Tuning a nanobody against a NifU C-terminal domain protein

The target is the NIF system FeS cluster assembly NifU C-terminal domain-containing protein from Bacillota.

Target sequence: MKEKVLKVMEEIIRPQLAKHYGDISLVDVKDNVVYVKLLGACSGCPSARFTIEDVVLASLQNEIPSIEKVELVQEVSSELLDMAKKILRKGE

Starting nanobody, numbered sequentially along the chain: QLQLVESGGGLVQAGGSMRLSCAASRNIGNDLLGWHRQAPGKQRELVAKIINDRITYADSVKGRFTISRDNTKNTVYLQMNSLKVEDTAVYYCAAFDIDTFEDYWGQGTQVTVSS

Folding the sequences together gives this model.
Amino acid sequence: MKEKVLKVMEEIIRPQLAKHYGDISLVDVKDNVVYVKLLGACSGCPSARFTIEDVVLASLQNEIPSIEKVELVQEVSSELLDMAKKILRKGE
Amino acid sequence: QLQLVESGGGLVQAGGSMRLSCAASRNIGNDLLGWHRQAPGKQRELVAKIINDRITYADSVKGRFTISRDNTKNTVYLQMNSLKVEDTAVYYCAAFDIDTFEDYWGQGTQVTVSS
Repeated sequence: MKEKVLKVMEEIIRPQLAKHYGDISLVDVKDNVVYVKLLGACSGCPSARFTIEDVVLASLQNEIPSIEKVELVQEVSSELLDMAKKILRKGE
Repeated sequence: QLQLVESGGGLVQAGGSMRLSCAASRNIGNDLLGWHRQAPGKQRELVAKIINDRITYADSVKGRFTISRDNTKNTVYLQMNSLKVEDTAVYYCAAFDIDTFEDYWGQGTQVTVSS
């Protein structure tokens, strides 16, 4: 799923966001939830009526119907990010 | 292009019900859809939205309003029950085209709730 999500983001979502001087990166995919981080000057949503999470979710679900939610990850400390990764990884 | 035409607004007594309709000029099954409202002197706010099978409501309308769609008629509905005076606003149907990344919305319909 993560590879398919990344392909949709690279081919469909990121080109459209670039028109609005924005960008996003994939943080993780877990339990059909996609975690993303806004990059650069992507302070504005391409829609005045819907959130960036809504727009990204709609675009992902169009290609990958099983996606349930998009979560925006804010800048967090490296300790919190490392703790989340350890929870997701077992046997390392 | 997507065109949205709202209908069903008007005057209603508090505690009453009203249904708004939004007819779309094409199939809207894959679009991001919703209703917003703007009360006099206030900012426009989200009332309800649909992303495929996921529906979200503003807290102020949960349990009283229901958004739905009929893809065979290309129509979005907002059923409003137990109306309050604070629900008085212009209601706008909205769509976001995920293929073009463009917003669409109608001209709005006035809903006035009298006590």

All structures and outcomes here are computed predictions, untested by experiment.

The first variant is G29S+L32I+D53R+D99Y. In the starting nanobody, L32 of CDR1 lies against target F50, D54 and V55, and D99 of CDR3 hydrogen-bonds through its backbone to target Q16. G29 and D53 have no lasting contacts. The variant is a better predicted binder and becomes the current lead. I32 adds target A58, and R53 in CDR2 hydrogen-bonds to the target backbone at P65 and I67. Y99 keeps the backbone bond, and S29 stays free. Arginine's reach and hydrogen-bond donors plausibly suit that target loop, although no mutation is tested alone.

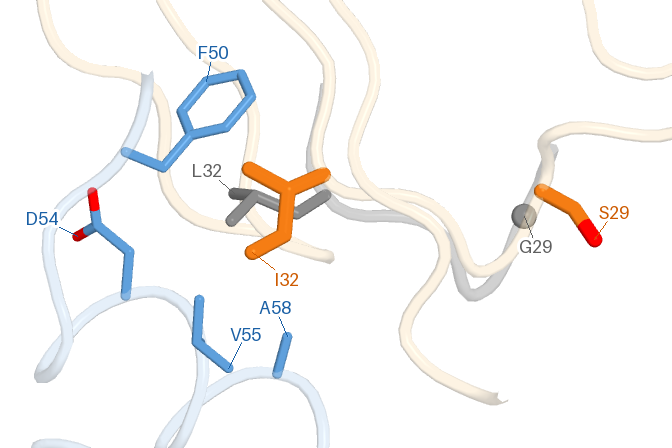
L32I and G29S with target F50, D54, V55 and A58; old side chains are gray, new ones orange and target residues blue. Each close-up shows one of several predicted models, with close polar atoms joined by dashes; some don't hold up in repeat predictions, and the text doesn't count them.

I32Y+L33V changes CDR1, where I32 covers target F50, D54, V55 and A58, and L33 grazes F50. The pair is predicted to weaken binding greatly. No reliable bound arrangement emerges, so there are no new contacts to inspect. Tyrosine may be too large for the space against the target helix.

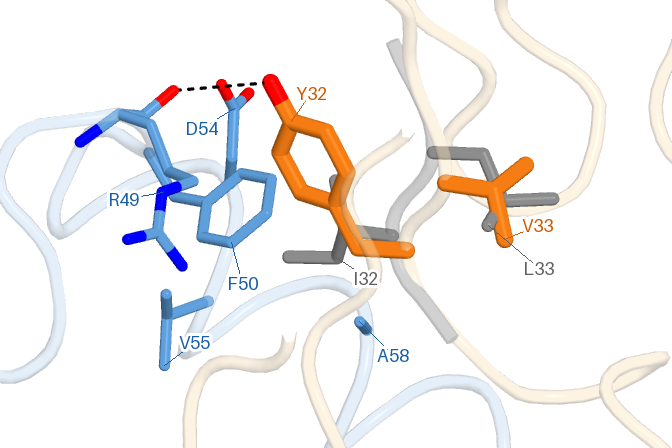
I32Y and L33V with target F50, D54, V55 and A58.

I32L+G34P restores leucine over the same patch and replaces G34, which only brushes target F50. The result is a poorer predicted binder. P34 meets F50, but L32 lacks the contact with target D54, and framework H36 loses its hydrogen bond to the backbone of target R49. Proline's restricted backbone may shift the neighboring residues.

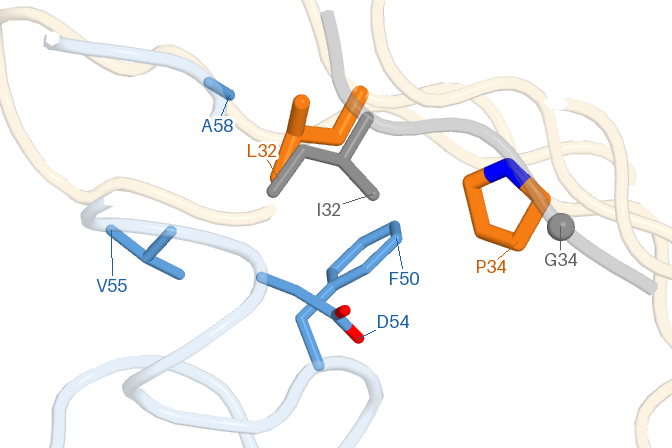
I32L and G34P near target F50, D54, V55 and A58.

G34Q+R53S+F101L alters all three CDRs. G34 borders target F50, R53 bonds to the target backbone, and F101 rests on target I13, Q16, L17, P46 and V55. Predicted binding is much weaker, and the complex cannot be modelled with confidence. Crowding at position 34 and shorter side chains at 53 and 101 are possible causes.

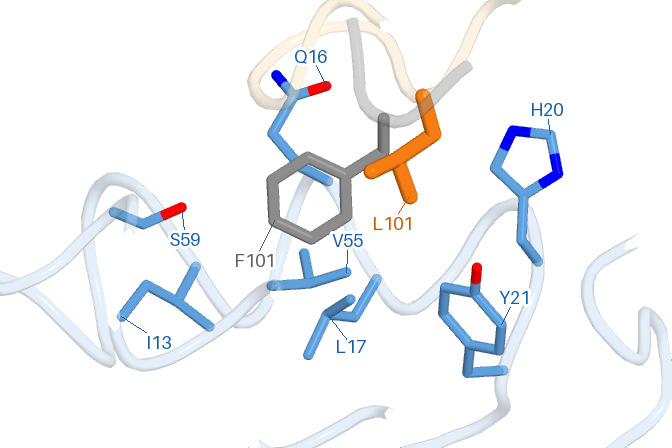
F101L with target I13, Q16, L17 and V55.

In N30K+I51V+I98V, the outgoing N30 skims target N62, I51 contacts target D54, L57 and A58, and I98 contacts target A58 and N62. These mutations are predicted to strengthen binding, and all are carried forward. K30 lies against N62 and makes a backbone hydrogen bond to it, V51 keeps its predecessor's partners, and V98 touches the target only lightly. Binder Y99 now reaches target I12 and hydrogen-bonds to target E63. The smaller valines may let neighboring residues settle closer.

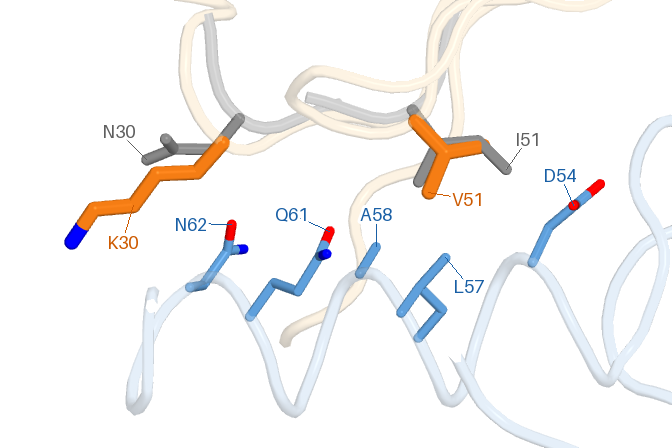
I51V and N30K with target D54, L57, A58 and N62.

V98Y+F101H+D103N reworks CDR3. Besides the loosely engaged V98, it replaces F101, on target Q16, L17, P46 and V55, and D103, which hydrogen-bonds to target S47 and the A48 backbone beside R49. This variant is a poorer predicted binder than the current lead. Y98 gains a hydrogen bond to target E63, but H101 retains only Q16 and N103 only R49. The lost nonpolar contact at 101 and lost hydrogen bonds at 103 probably outweigh the gain.

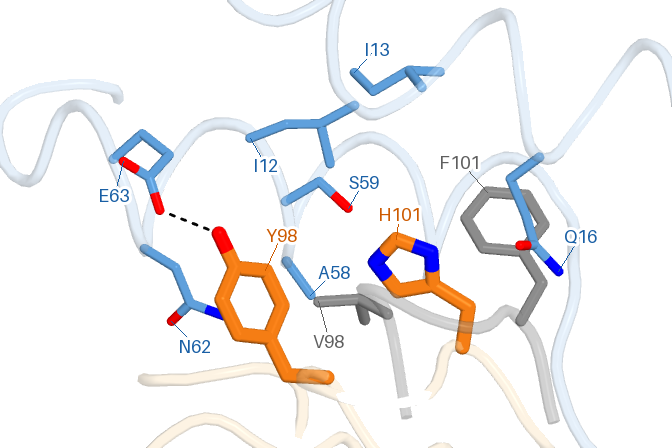
F101H and V98Y with target Q16, S59, N62 and E63.

A94F+F96L+F101E adds one aromatic ring to CDR3 and removes two. A94 touches target F50, F96 spans target P46, S47, F50 and V55, and F101 shares P46 and V55. The combination is predicted to weaken binding. F94 finds no stable partner, L96 keeps only F50, and E101 turns to hydrogen-bond with target H20. A largely nonpolar patch seems to be left uncovered.

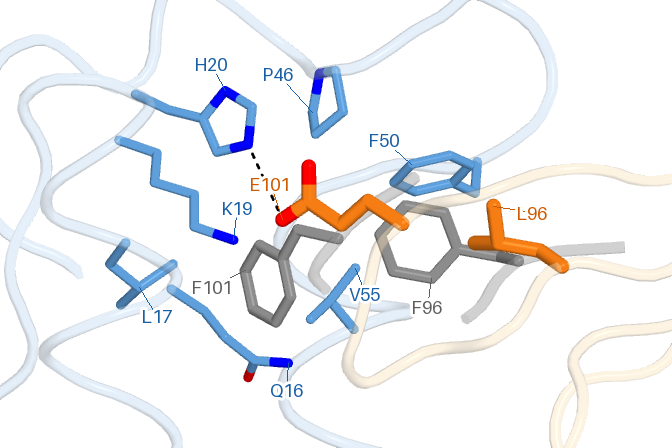
F101E and F96L with target H20, P46, F50 and V55.

K30T+N52S+F96I+F101W changes the same two phenylalanines, along with K30, on target N62, and N52, which hydrogen-bonds to target Q61 and N62. Predicted binding weakens. T30 preserves the lysine's contacts, S52 loses N62, and I96 holds only target F50. W101 touches target Q16, L17, H20 and V55. Losing the ring at 96 is a likely cost, since isoleucine, like leucine, covers less of the target.

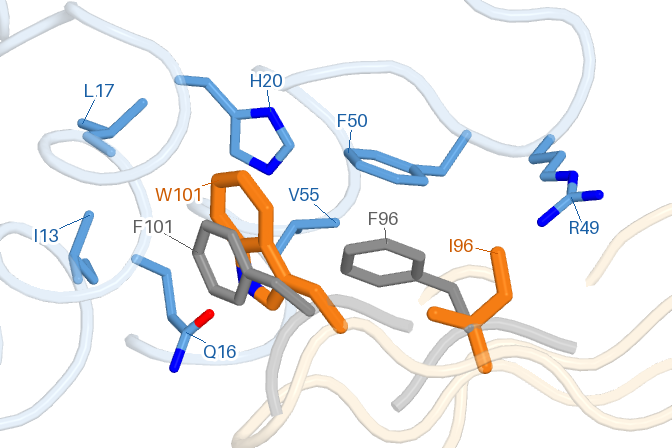
F101W and F96I with target Q16, L17, H20, F50 and V55.

T56D+F101W pairs the tryptophan with a CDR2 mutation. T56 has no persistent partner, while F101 sits on target Q16, L17, P46 and V55. This is a better predicted binder, and it becomes the current lead. W101 keeps those contacts and adds target H20 and I52. D56 stays off the target, but nearby binder R54 forms a salt bridge with target D54. The broader indole ring probably helps, though D56 may act indirectly. A mutation found in a poorer variant can thus deserve another test in different company.

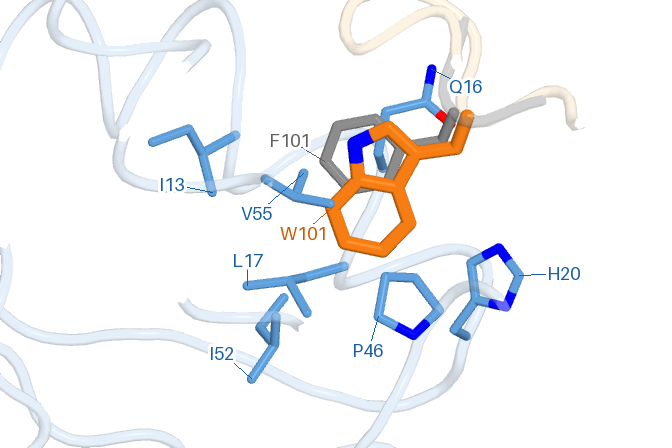
F101W with target Q16, L17, H20, P46, I52 and V55.

K30N+V98I+W101F+D103E reverts K30 and V98, both near target N62, and the broadly engaged W101. It also lengthens D103, which hydrogen-bonds to target S47. The variant is a far poorer predicted binder. N30 scarcely meets N62, F101 lacks target H20, P46 and I52, and E103 loses the S47 bond. Binder Y99 also lets go of target I12 and E63. Several losses appear to add up, and keeping the charge at 103 does not here preserve its hydrogen bond.

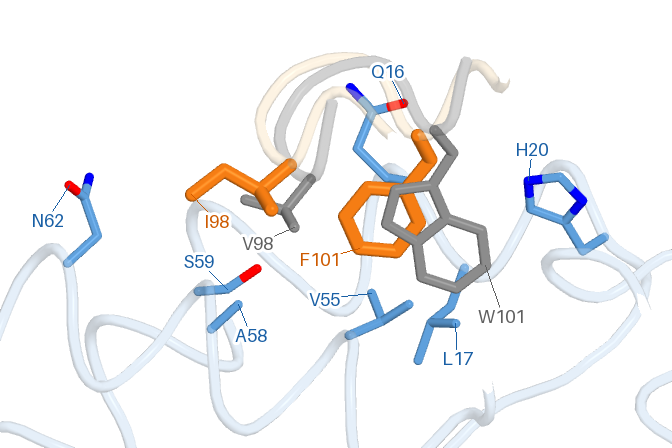
W101F and V98I with target Q16, L17, H20, A58 and N62.

K30N+R53K replaces K30, against target N62, and R53, which now forms a salt bridge with target E68 as well as bonding to the P65 and I67 backbone. Binding is predicted to weaken. N30 keeps the N62 contacts this time, whereas K53 holds nothing steadily. Position 53 is therefore the likelier cause: lysine has arginine's charge but lacks its flat array of hydrogen-bond donors.

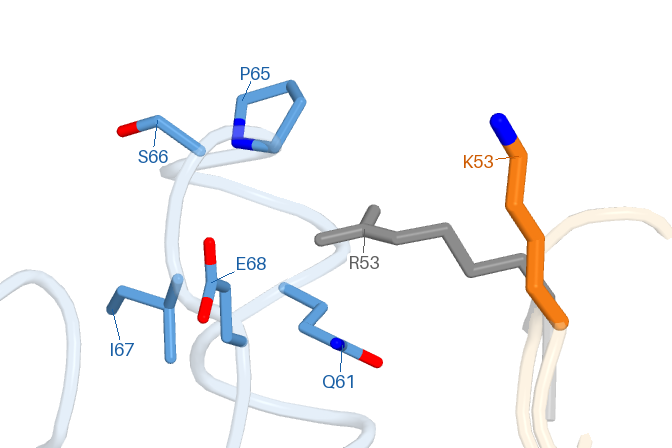
R53K with target P65, S66, I67 and E68.

G34L+N52L+R53L puts leucines in place of the glycine beside target F50 and the polar CDR2 pair that bonds to target Q61, N62 and the following loop. A large drop in predicted binding follows. L34 touches F50 and L52 touches target A58 and Q61, but L53 is disengaged and the pair's polar bonds are gone. Nonpolar contact apparently cannot replace them.

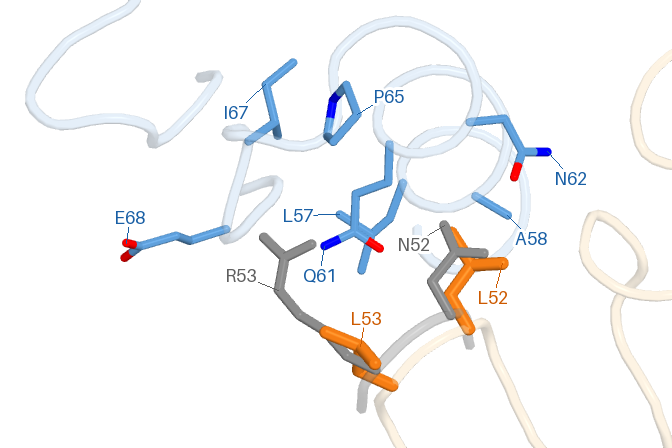
N52L and R53L with target A58, Q61, N62, P65 and E68.

K49S+D103S removes two binder charges. K49 lies on target F50 and forms a salt bridge with target D54, while D103 bonds to target S47 and rests against target R49. The changes yield a poorer predicted binder. S49 only grazes F50, and S103 keeps the S47 bond but leaves R49. Serine, short and neutral, probably complements these charged target residues less well.

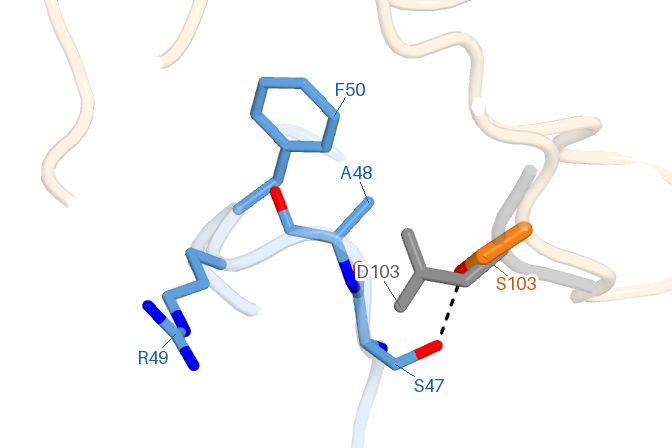
D103S with target S47, A48, R49 and F50.

R54Y+Y99L replaces binder R54, paired with target D54, and Y99, which touches target I12 and hydrogen-bonds to target Q16, N62 and E63. The mutations are predicted to weaken binding. Y54 has no regular partner. L99 retains I12 and the backbone bond to Q16 but loses N62 and E63. Both the salt bridge and the tyrosine hydroxyl at 99 may matter.

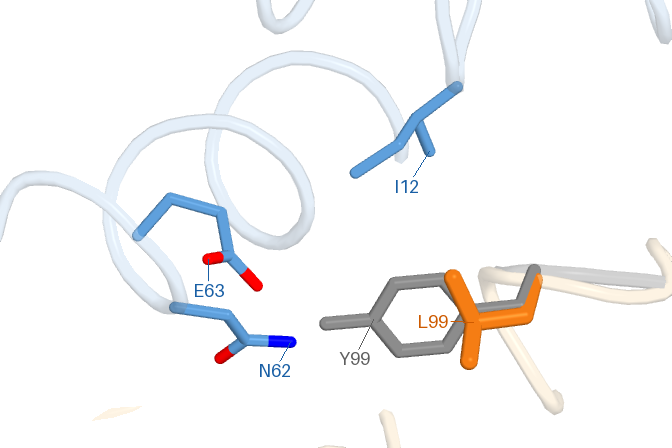
Y99L with target I12, N62 and E63.

K30G+R53N+V98L+Y99G alters K30, V98 and Y99, which gather around target N62, and R53, on the target loop from P65 to E68. This is a much poorer predicted binder. L98 contacts target A58, but the glycines hardly reach the target and N53 loses the loop. Beyond the missing contacts, glycine may make the binder's loops too flexible.

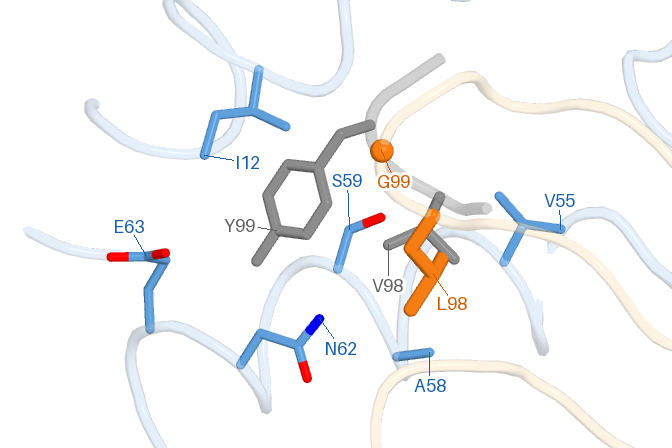
V98L and Y99G with target I12, A58, N62 and E63.

In N52L+F96I+T100N, the old N52 bonds to target Q61 and N62, F96 covers target P46, S47, F50 and V55, and T100 skims target Q16. Predicted binding weakens sharply. L52 remains against the target helix without hydrogen bonds, I96 merely brushes V55, and N100 behaves much like threonine. As in earlier variants, the losses at 52 and 96 are the probable causes.

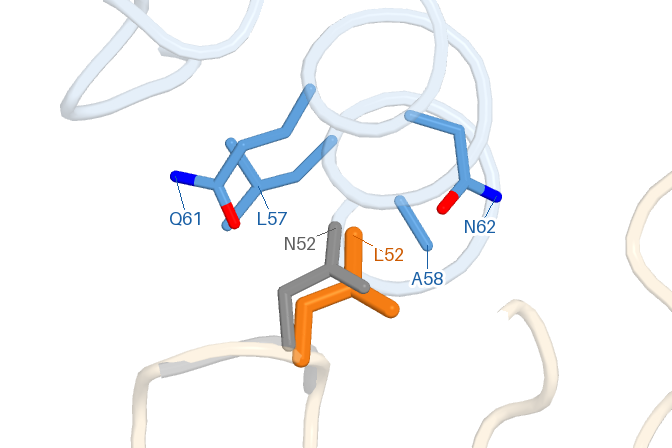
N52L with target L57, A58, Q61 and N62.

K30H+W101F exchanges K30, on target N62, and W101, on target Q16, L17, H20, P46, I52 and V55. The variant is a poorer predicted binder than the current lead. H30 reproduces the lysine's contacts, while F101 gains target I13 but gives up H20 and I52. This again suggests that the larger ring fits better, although the lost lysine charge could contribute.

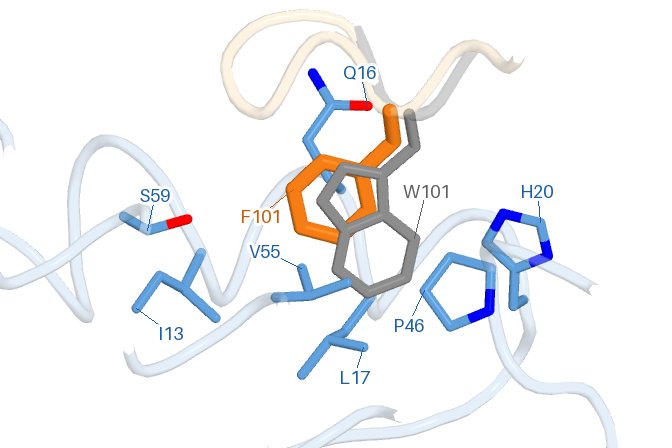
W101F with target I13, Q16, L17, H20, P46 and V55.

The best design overall carries G29S+N30K+L32I+I51V+D53R+T56D+I98V+D99Y+F101W. It is a far better predicted binder than the starting nanobody, with an interface modelled at moderate confidence.

Its sequence is: QLQLVESGGGLVQAGGSMRLSCAASRNISKDILGWHRQAPGKQRELVAKIVNRRIDYADSVKGRFTISRDNTKNTVYLQMNSLKVEDTAVYYCAAFDVYTWEDYWGQGTQVTVSS

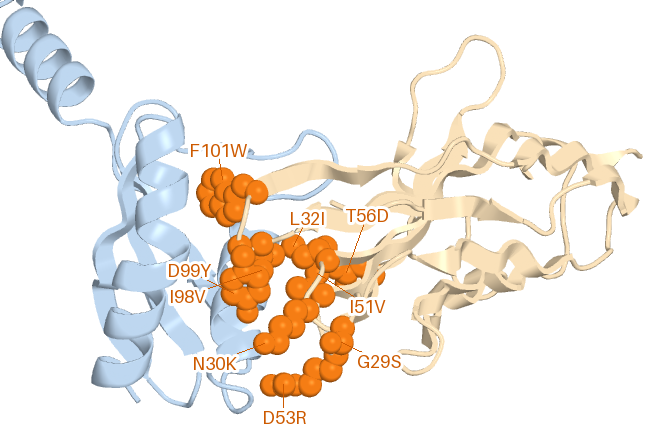
The final complex, with the target pale blue, the binder pale orange and side chains that differ from the start as orange spheres.

Against this target, the predictions favor a nonpolar center with aromatic support from CDR3. Binder F96 covers target P46, F50 and V55, and W101 extends the coverage to target L17, H20 and I52. Compact branched side chains, binder I32 and V51, suit the target helix around D54 and A58, and a small valine at 98 may leave room for binder Y99.

Around that center, the predictions favor specific polar partners. Binder K30, N52 and Y99 engage the target stretch from Q61 to E63, and arginine at 53 reaches the target loop backbone and E68. Binder K49 and R54 pair with target D54, while aspartate at 103 serves target S47 and R49.

The predictions disfavor aliphatic replacements at binder position 96, smaller or polar residues at 101, tyrosine at 32, bulk or proline at 34, and removal of the CDR2 hydrogen bonds and salt bridges. Because every variant combines mutations, each of these preferences remains an inference.